# Interface replacements in an antibody Fv against a methylamine utilization protein

Target, the methylamine utilization protein from Candidatus Rokubacteria bacterium: MTERIARLAALVPFGLLGLLQPAAAQDCKTTHEVEITFQGARGFKPRELHVRVGDCVRWVNETHIEHSAVAVDRSFHTGTLMPGSANVIKFDTPGDVPYTCGPHPPMVGKIVVEP

Starting Fv, numbered sequentially along each chain: VH: EVKLEESGGGLVQPGGSMKLSCAASGFELEFFFIDWVRQSPEKGLEWVAEIRRKTHDYAIHYAESVKGRFTVSRDDSKSSVYLQMNSLRAEDTGIYYCSGTFGRYWGQGTLVTVSA VL: QVVLTQSPGIMSASPGEKVTITCSASSSVKYVYWFQQKPGTSPKLWIYSTNKLASGVPARFRGSGSGTSYSLTISRMEAEDAATYYCQQPTDYPKTFGGGTKLEIK

Here is the predicted structure of the unmutated complex.
């Protein structure tokens, strides 16, 4: 028996499709990774990640509780990450993107998107 | 669709060997930990082993009952995990599952029968 | 090794009854997971992180507990809930399962 892993597309401020677009392979130039290793201020590893426009970031939840990565400016949201799950966000706009964990606001991180 | 499929089970004599395979599709296996779990009428569900992913140096943990006799391995390029079972005993009889993403996905299981 | 003892081993419930299944750990654990299994099928993740329902699990299910004492509760039994339920602790090695509780519909 199989369970569907819903792929969450990056949510833009006016984003719509929670899951639909079969935008398949997101056209990532490079995919970087942030591990979620525990609940705490330093739970995102690395806390600050530098990427270039067109790169993607995968958040991998290695803990036994729910987490998420939610941009402070609401430019992205991974959705809820169940234990052992992951989601990918593509970054197309230069700039610093601070984010928090929805269920655990003291957990913070930042994506720095370079041209 | 995410899928795990076990194969390689069958009948084997005590002291024999057998290799099970777990093929993953619909997700990128390389980013996840995988467990082997077995089930028998006598013991119910029994965890056998866990193999972690590359960022954990592929660390492996075994149940005490199989340590030294079973070996887990993975080949992420083939989206597969393997269980090599040696020195098999009657108590190793059961349905063997691979399970991923902290129990969210399970294969259908493959039956291993250890009997003279 | 943490031993998980489930109680009862077998029980029956009529439609609409409240059902409680317990899982007692021999030493403190951080989280308990629950799996549902019907004959001829693989286990399905039912409750994770002690009290979170897996996708598609009806809201009548609830998980609770901490330390050494955990439970799965069905507020109103339905025929489709008849199955065997296993608790698991996945945080201490070796990982361990309870012996299962077979829940039957009357």
């Amino acid at each position: 028996m199989t369970e569907r892993i819903a792929r969450l597309a990056a949510l833009v401020p006016f984003g719509l499709l929670g899951l639909l677009q079969p935008a398949a392979a997101q056209d990532c130039k490079t995919t970087h990774e942030v591990e979620i290793t525990f609940q705490g201020a330093r739970g995102f590893k690395p806390r600050e990640l530098h990427v270039r426009v067109g790169d993607c970031v995968r958040w991998v939840n290695e803990t036994h509780i729910e987490h998420s990565a939610v941009a402070v400016d609401r430019s992205f949201h991974t959705g809820t990450l169940m234990p052992g799950s992951a989601n990918v966000i593509k970054f197309d706009t230069p700039g610093d993107v601070p984010y928090t964990c929805g269920p655990h606001p003291p957990m913070v991180g930042k994506i720095v998107v370079e041209p | 669709e995410v899928k795990l499929e076990e194969s390689g089970g069958g009948l084997v004599q005590p002291g024999g060997s057998m290799k099970l395979s777990c093929a993953a599709s619909g997700f990128e296996l390389e980013f996840f930990f995988i467990d082997w779990v077995r089930q028998s009428p006598e013991k119910g569900l029994e965890w056998v082993a866990e193999i972690r992913r590359k960022t954990h140096d592929y660390a492996i943990h075994y149940a005490e009952s199989v340590k030294g006799r079973f070996t887990v391995s993975r080949d992420d390029s083939k989206s597969s995990v393997y269980l090599q079972m040696n020195s098999l005993r009657a108590e190793d009889t059961g349905i063997y599952y691979c399970s991923g993403t902290f129990g969210r996905y399970w294969g259908q299981g493959t039956l291993v029968t250890v009997s003279a | 090794q943490v031993v998980l003892t489930q109680s009862p081993g077998i029980m029956s419930a009529s439609p609409g009854e409240k059902v409680t299944i317990t899982c007692s750990a021999s030493s403190s654990v951080k989280y308990v997971y629950w799996f549902q299994q019907k004959p001829g099928t693989s286990p399905k993740l039912w409750i994770y992180s002690t009290n979170k329902l897996a996708s598609g699990v009806p809201a009548r299910f609830r998980g609770s507990g901490s330390g050494t004492s955990y439970s799965l509760t069905i507020s109103r039994m339905e025929a489709e809930d008849a199955a065997t339920y296993y608790c698991q602790q996945p945080t201490d090695y070796p990982k361990t399962f309870g012996g299962g509780t077979k829940l039957e519909i009357k």

All structures and outcomes reflect a computed view of the interface rather than laboratory measurements.

## Heavy CDR-H3 and the surrounding surface

The first candidate, heavy Glu28Asp/Phe31Thr/Phe102Leu with light Tyr48Ser, seemed to hurt predicted binding severely. Heavy Glu28 and Phe31 had engaged target Arg58, while heavy Phe102 and light Tyr48 had covered the target loops bearing His64 and Pro83. No reliable pose emerged. Lost aromatic surface was a plausible cause, but no single replacement could be blamed.

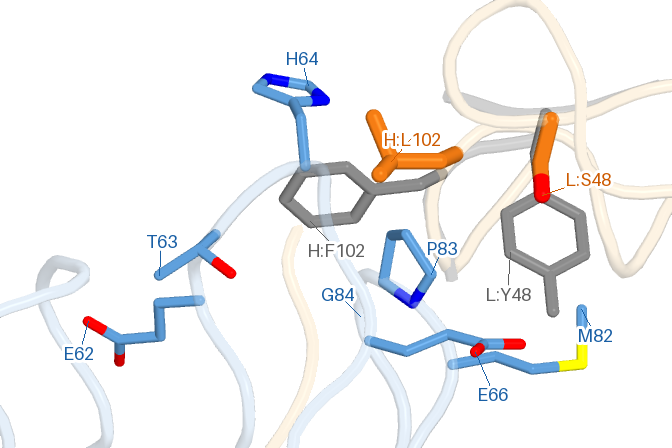
Heavy Phe102Leu and light Tyr48Ser on the earlier pose near target His64, Glu66 and Pro83, with old side chains gray, new ones orange and target residues blue. These views use one predicted model apiece and draw its polar contacts as dashes; only those that persist from model to model count as bonds in the text.

Next to the incumbent, still the starting design, heavy Phe102Gly was predicted to bind worse. The ring had rested against target Glu62, His64, Pro83 and Gly84, whereas glycine only grazed Met82 and Pro83. The pose shifted, bringing heavy Phe33 onto target Gly84 but separating heavy Arg53 from target Glu35. Removing the ring probably left space that this binder filled poorly.

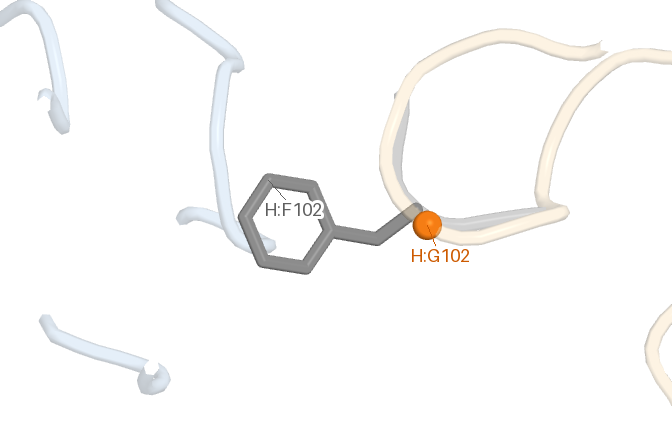
Heavy Phe102Gly, with the old binder superimposed on the new pose and no target residue near enough to draw.

For heavy His56Lys, the computed call was no appreciable difference. A hydrogen bond and packing with target Glu62 gave way to a salt bridge with target Glu35. Heavy Arg52 gained a salt bridge to Glu62 while some packing elsewhere disappeared, so gains and losses may have cancelled.

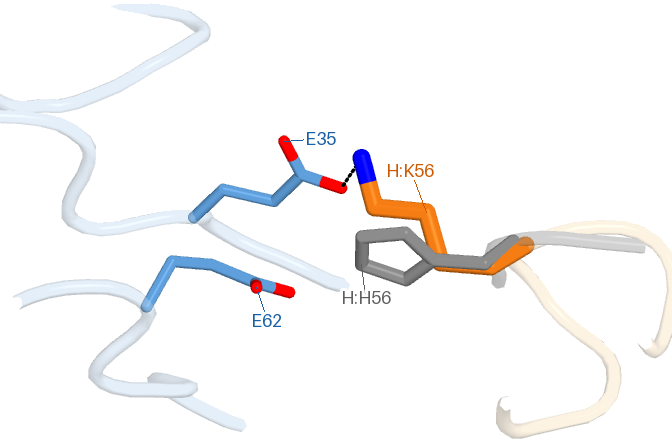
Heavy His56Lys beside target Glu35 and Glu62, with the old binder superimposed on the new pose.

Heavy Phe102Met/Arg104Leu with light Tyr31Arg/Tyr48Pro appeared to weaken modelled binding greatly. The original residues had covered target His64, Ile65, Glu66, Met82 and Pro83, among others, and the candidate could not be placed with confidence. Losing the rings may have stripped this packing, and proline may also have distorted the light framework.

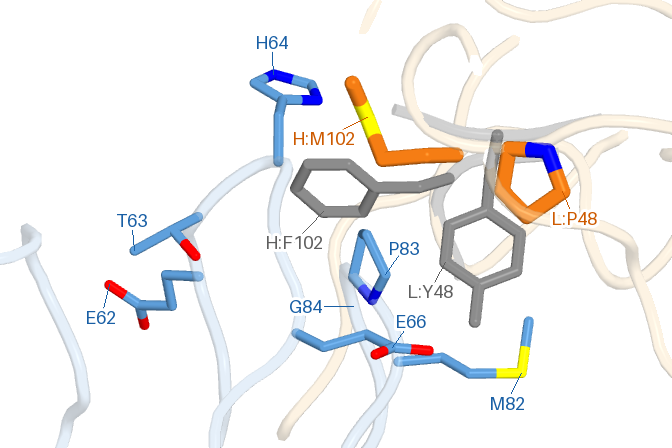
Heavy Phe102Met and light Tyr48Pro on the earlier pose near target His64, Glu66, Met82 and Pro83.

Compared with the incumbent, heavy Phe27Arg/Arg104Tyr was expected to bind far worse, and it had no dependable pose. Heavy Arg104 had lain against target Met82, while heavy Phe27 had made no consistent target contact. Phenylalanine there often supports CDR-H1 from within, so a charge could have acted indirectly, although the replacements were not separated.

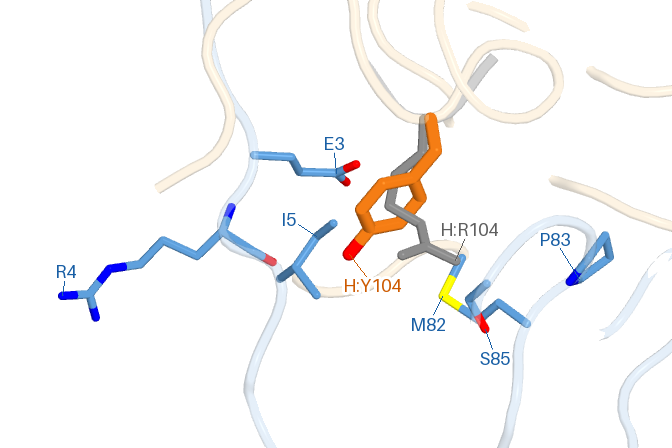
Heavy Arg104Tyr on the earlier pose, with target residues including Met82, Pro83 and Ser85.

For heavy Thr101Asn, the call was better predicted binding, and it became the incumbent. Threonine had packed against target Gly84, whereas asparagine only brushed Pro83, Gly84 and Ser85. Elsewhere, heavy Arg104 gained a hydrogen bond to the target Pro83 backbone, and light Lys52 a salt bridge to target Glu66. These indirect gains apparently outweighed losses at heavy Glu28 and Phe32 and the approach of heavy Arg53 to the like-charged target Arg58.

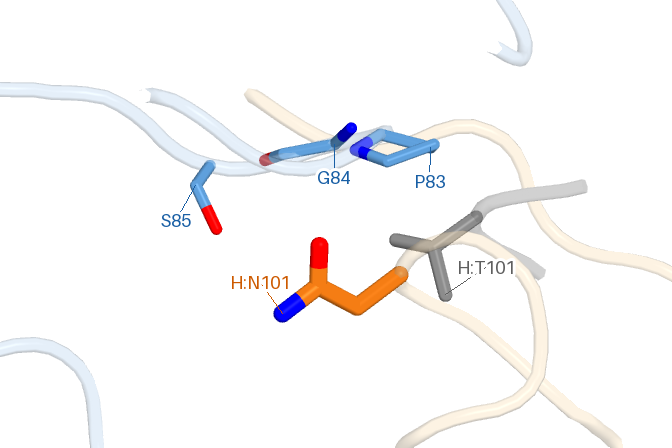
Heavy Thr101Asn beside target Pro83, Gly84 and Ser85.

Heavy His56Lys/Phe102Gly with light Tyr33Trp/Pro90Ser seemed to help predicted binding, and all four replacements were carried forward. In a shifted pose, light Trp33 lay against target Met82 and Pro83, whereas tyrosine had engaged target His64. Light Ser90 added a backbone hydrogen bond to that histidine, and heavy Lys56 paired with target Glu35. Heavy Gly102, unfavorable alone in the starting design, hardly reached the target. It may have made room for the larger tryptophan, but no candidate isolated that pairing.

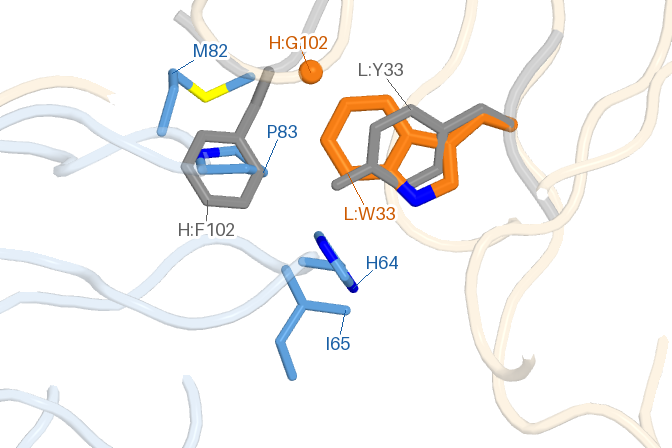
Heavy Phe102Gly and light Tyr33Trp near target His64, Ile65, Met82 and Pro83, with the old binder superimposed on the new pose.

## Basic residues around the light-chain loops

Next to the new incumbent, light Lys30Arg was predicted to bind about equally well and was not kept. Neither side chain made a lasting target contact, consistent with little effect from exchanging one positive charge for another.

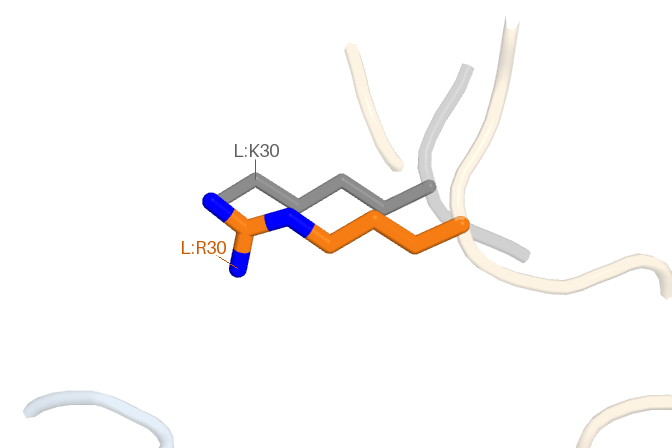
Light Lys30Arg, with no target residue near enough to draw.

For heavy Arg104Lys with light Lys52Arg, the computed call was essentially no change, and the incumbent stayed. Light Arg52 preserved the salt bridge to target Glu66, suggesting that either basic residue could serve. Heavy Lys104 retained only a glancing contact with target Met82, at no evident net cost.

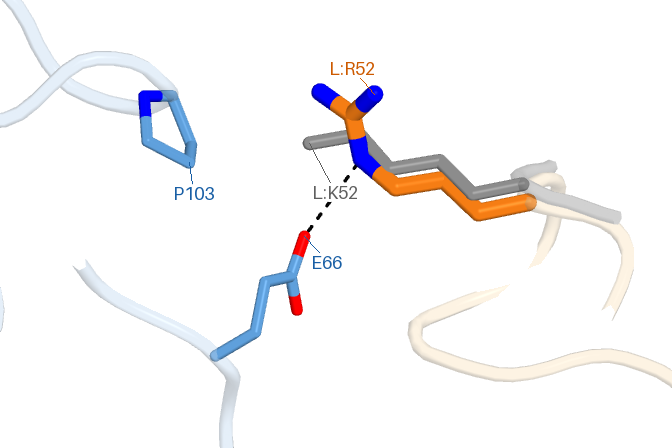
Light Lys52Arg beside target Glu66 and Pro103.

## Heavy CDR-H1, CDR-H2 and their neighbors

Heavy Glu28Tyr/Lys56Asn appeared to damage predicted binding heavily. Heavy Glu28 had formed a salt bridge with target Arg58, and heavy Lys56 with target Glu35. Neutral side chains could sustain neither pairing, which may explain why no reliable pose was found, although their separate contributions remained unknown.

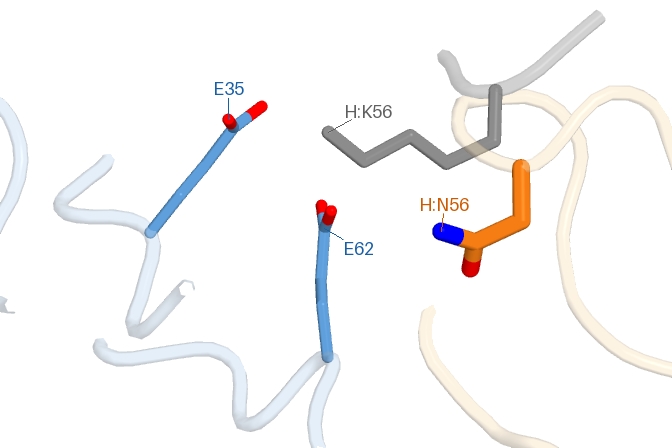
Heavy Lys56Asn beside target Glu35 and Glu62.

Relative to the incumbent, heavy Arg53Asn/Asn101Tyr with light Tyr48Lys/Ser90His was modelled as a far poorer binder, without a settled pose. Heavy Arg53 had paired with target Glu33, Glu35 and Glu62, and light Tyr48 had covered target Glu66 and Met82. Heavy Asn101 and light Ser90 had made backbone hydrogen bonds to target Pro83 and His64, respectively. Lost charge pairing and crowding by larger rings were both possible causes.

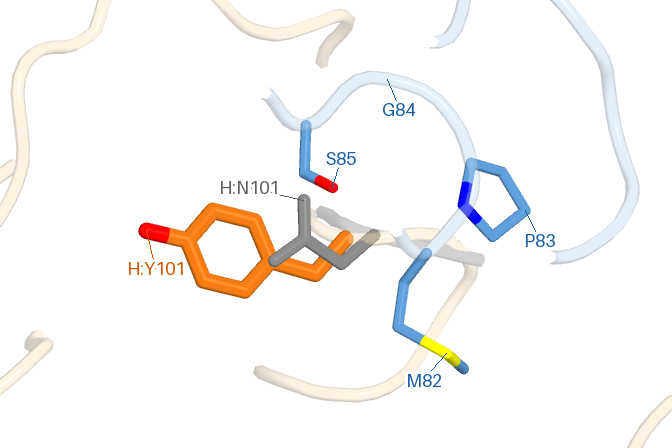
Heavy Asn101Tyr on the earlier pose near target Met82, Pro83, Gly84 and Ser85.

For heavy Phe32Tyr/Phe33Tyr, the prediction was no real difference, and neither was retained. Both rings stayed against the target segment around Gly84, and the residues gained hydrogen bonds to the target backbone at Ala86 and Gly84, respectively. Lost light-chain contacts with target Gln39 and His64 may have offset these additions.

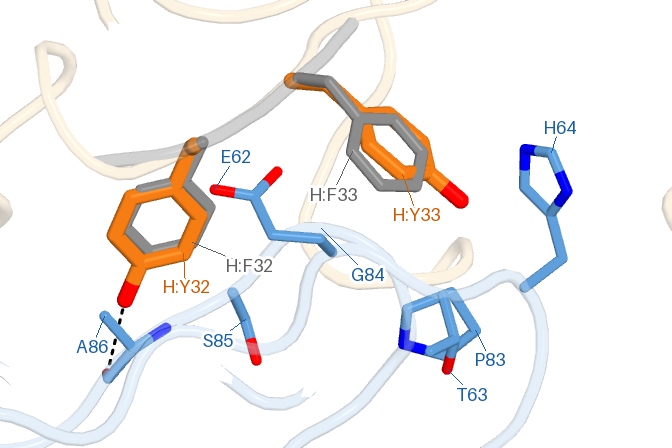
Heavy Phe32Tyr/Phe33Tyr near target His64, Pro83, Gly84, Ser85 and Ala86.

Heavy Phe31Tyr/Arg53Tyr with light Lys52Leu/Ser90Ile seemed to hurt computed binding greatly, leaving no trustworthy pose. The candidate removed positive charges facing target Glu33, Glu35, Glu62 and Glu66, and altered residues lying against target Arg58 and His64. Poorer complementarity to the acidic surface was a likely contributor.

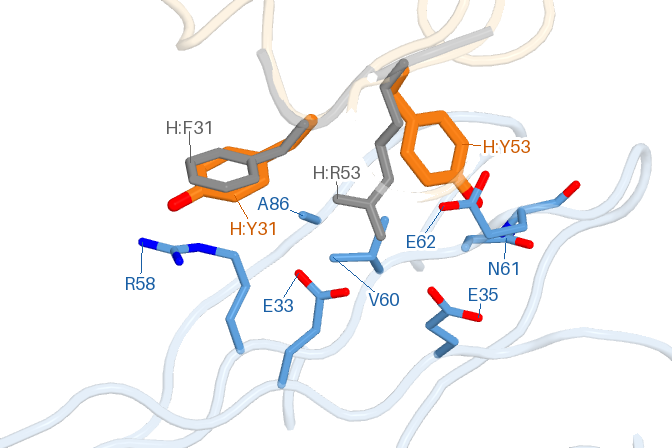
Heavy Phe31Tyr/Arg53Tyr on the earlier pose near target Glu33, Glu35, Arg58 and Glu62.

Next to the incumbent, heavy Lys56Gln was predicted to bind worse. Glutamine still touched target Glu62 but lost the salt bridge to Glu35, and heavy Phe33 lost contact with target Thr63 and His64. The charge therefore appeared useful in this pose, even though lysine had offered no advantage over histidine in the starting design.

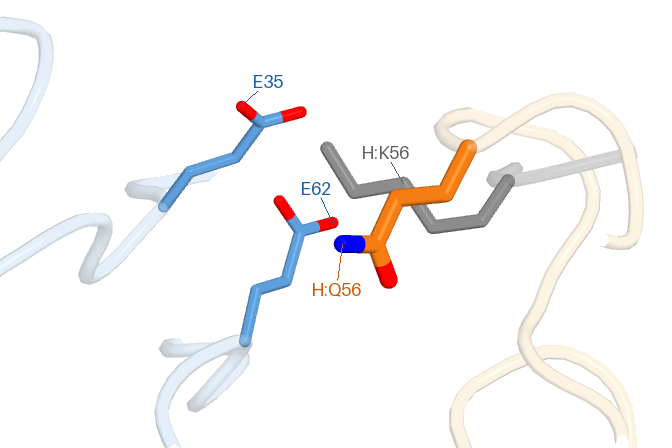
Heavy Lys56Gln beside target Glu35 and Glu62.

For heavy Glu28Pro, the computed call was about the same, and the incumbent remained. Proline gave up the salt bridge to target Arg58 and formed no stable contact in its place. That pairing was apparently dispensable, as exposed salt bridges often are, so its loss alone was unlikely to explain the heavy Glu28Tyr/Lys56Asn result.

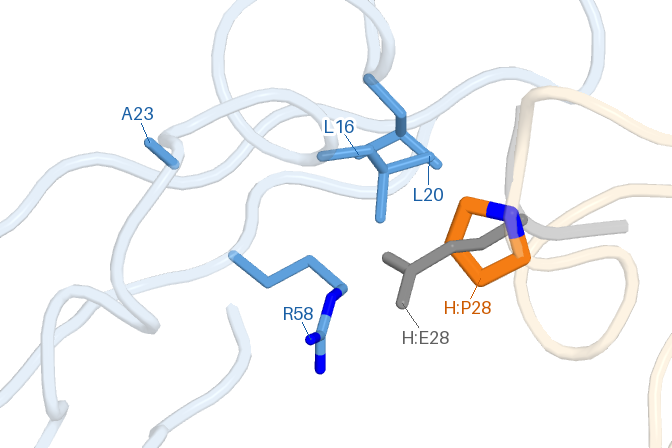
Heavy Glu28Pro with target Leu16, Leu20, Ala23 and Arg58.

Heavy Arg53Val appeared to impair predicted binding severely, and the binder could no longer be placed reliably. Arginine had lain across target Val60 and reached the carboxylates of Glu33, Glu35 and Glu62. Short, uncharged valine could not balance that cluster. This single replacement suggested that losing the arginine could also have accounted for the earlier combinations containing asparagine or tyrosine there.

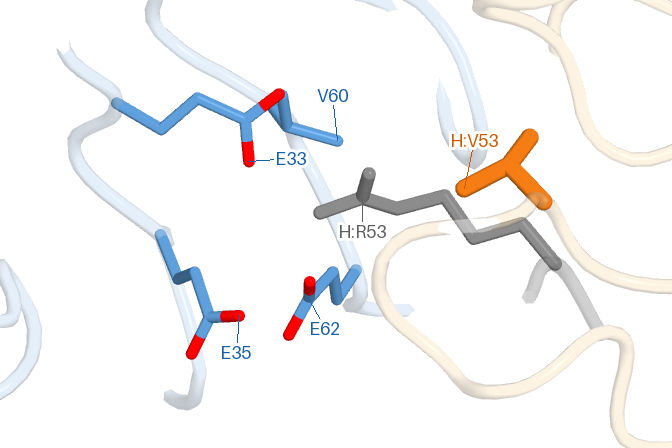
Heavy Arg53Val near target Glu33, Glu35, Val60 and Glu62.

Against the incumbent, heavy Phe31Trp/Glu50Lys/Arg52Asn with light Lys52Val was expected to bind far worse. Heavy Glu50 had hydrogen-bonded to target His64, heavy Arg52 and light Lys52 had paired with target Glu62 and Glu66, and heavy Phe31 had rested on target Arg58. Disruption of the polar network was plausible, but no credible pose was available to show it.

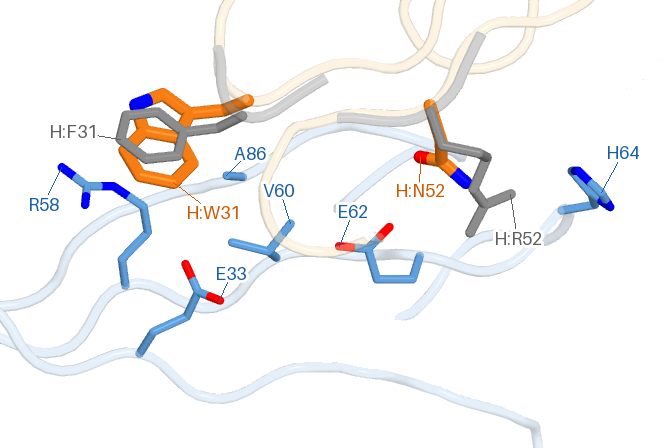
Heavy Phe31Trp/Arg52Asn on the earlier pose near target Arg58, Val60, Glu62 and His64.

For heavy Phe32Asn with light Thr91Asp, the call was better predicted binding, and both were kept. Phenylalanine had packed against target Gly84 and Ser85; asparagine stayed against Gly84 and hydrogen-bonded to its backbone, which glycine leaves accessible. Light position 91 had no persistent target contact before or after, and heavy Glu28 lost its salt bridge to target Arg58. The new hydrogen bond was a plausible explanation, but neither replacement was tested alone.

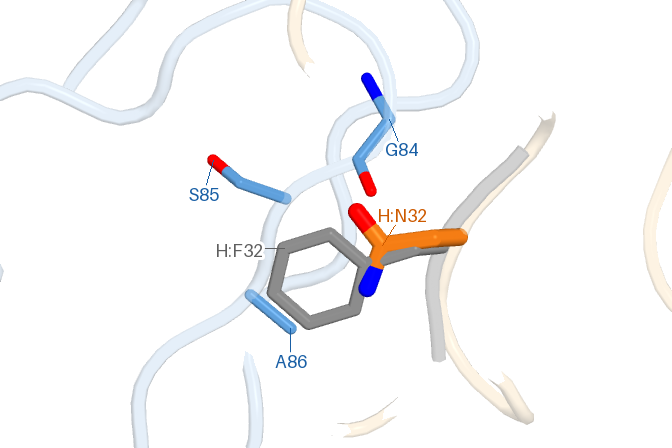
Heavy Phe32Asn beside target Gly84, Ser85 and Ala86.

## The complete interface

The best design combined heavy Phe32Asn/His56Lys/Thr101Asn/Phe102Gly with light Tyr33Trp/Pro90Ser/Thr91Asp. It was predicted to bind far better than the starting Fv, through a confidently modelled interface.

Final sequence: VH: EVKLEESGGGLVQPGGSMKLSCAASGFELEFNFIDWVRQSPEKGLEWVAEIRRKTKDYAIHYAESVKGRFTVSRDDSKSSVYLQMNSLRAEDTGIYYCSGNGGRYWGQGTLVTVSA VL: QVVLTQSPGIMSASPGEKVTITCSASSSVKYVWWFQQKPGTSPKLWIYSTNKLASGVPARFRGSGSGTSYSLTISRMEAEDAATYYCQQSDDYPKTFGGGTKLEIK

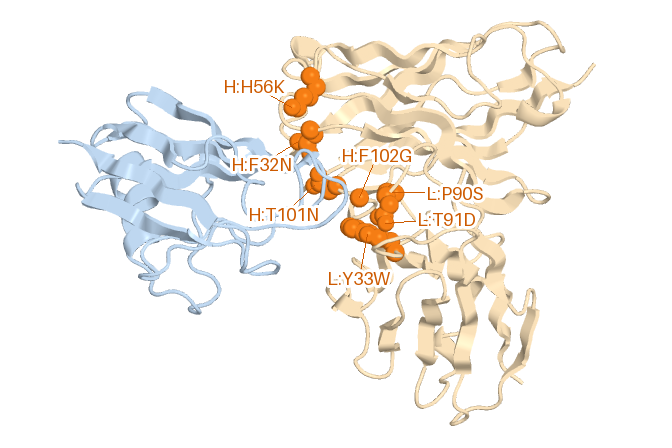
The final complex, with the target pale blue, the binder pale orange and side chains that differ from the start as orange spheres.

The predictions favored long, positively charged side chains opposite the target's glutamates. The evidence was strongest for heavy Arg53, facing target Glu33, Glu35 and Glu62, followed by heavy Lys56, facing Glu35. Heavy Arg52 and a lysine or arginine at light position 52 supplied further pairing with target Glu62 and Glu66, although their charges were removed only in combinations.

On the target segments from Glu62 to Glu66 and Met82 to Gly84, the favored arrangement mixed aromatic packing with compact polar residues. Heavy Phe33 and light Tyr31, Trp33 and Tyr48 provided the rings. Heavy Asn32 and Asn101 hydrogen-bonded to the target backbone, while heavy Glu50 and light Ser90 bonded to target His64. Heavy Gly102 was favored only within a combination that included light Trp33.

Heavy position 28 tolerated proline and light position 30 tolerated arginine, and extra hydrogen bonds brought no predicted gain when other contacts were lost. The predictions argued against neutralizing the basic CDR-H2 residues, above all heavy Arg53, and against removing aromatic packing without a compensating contact.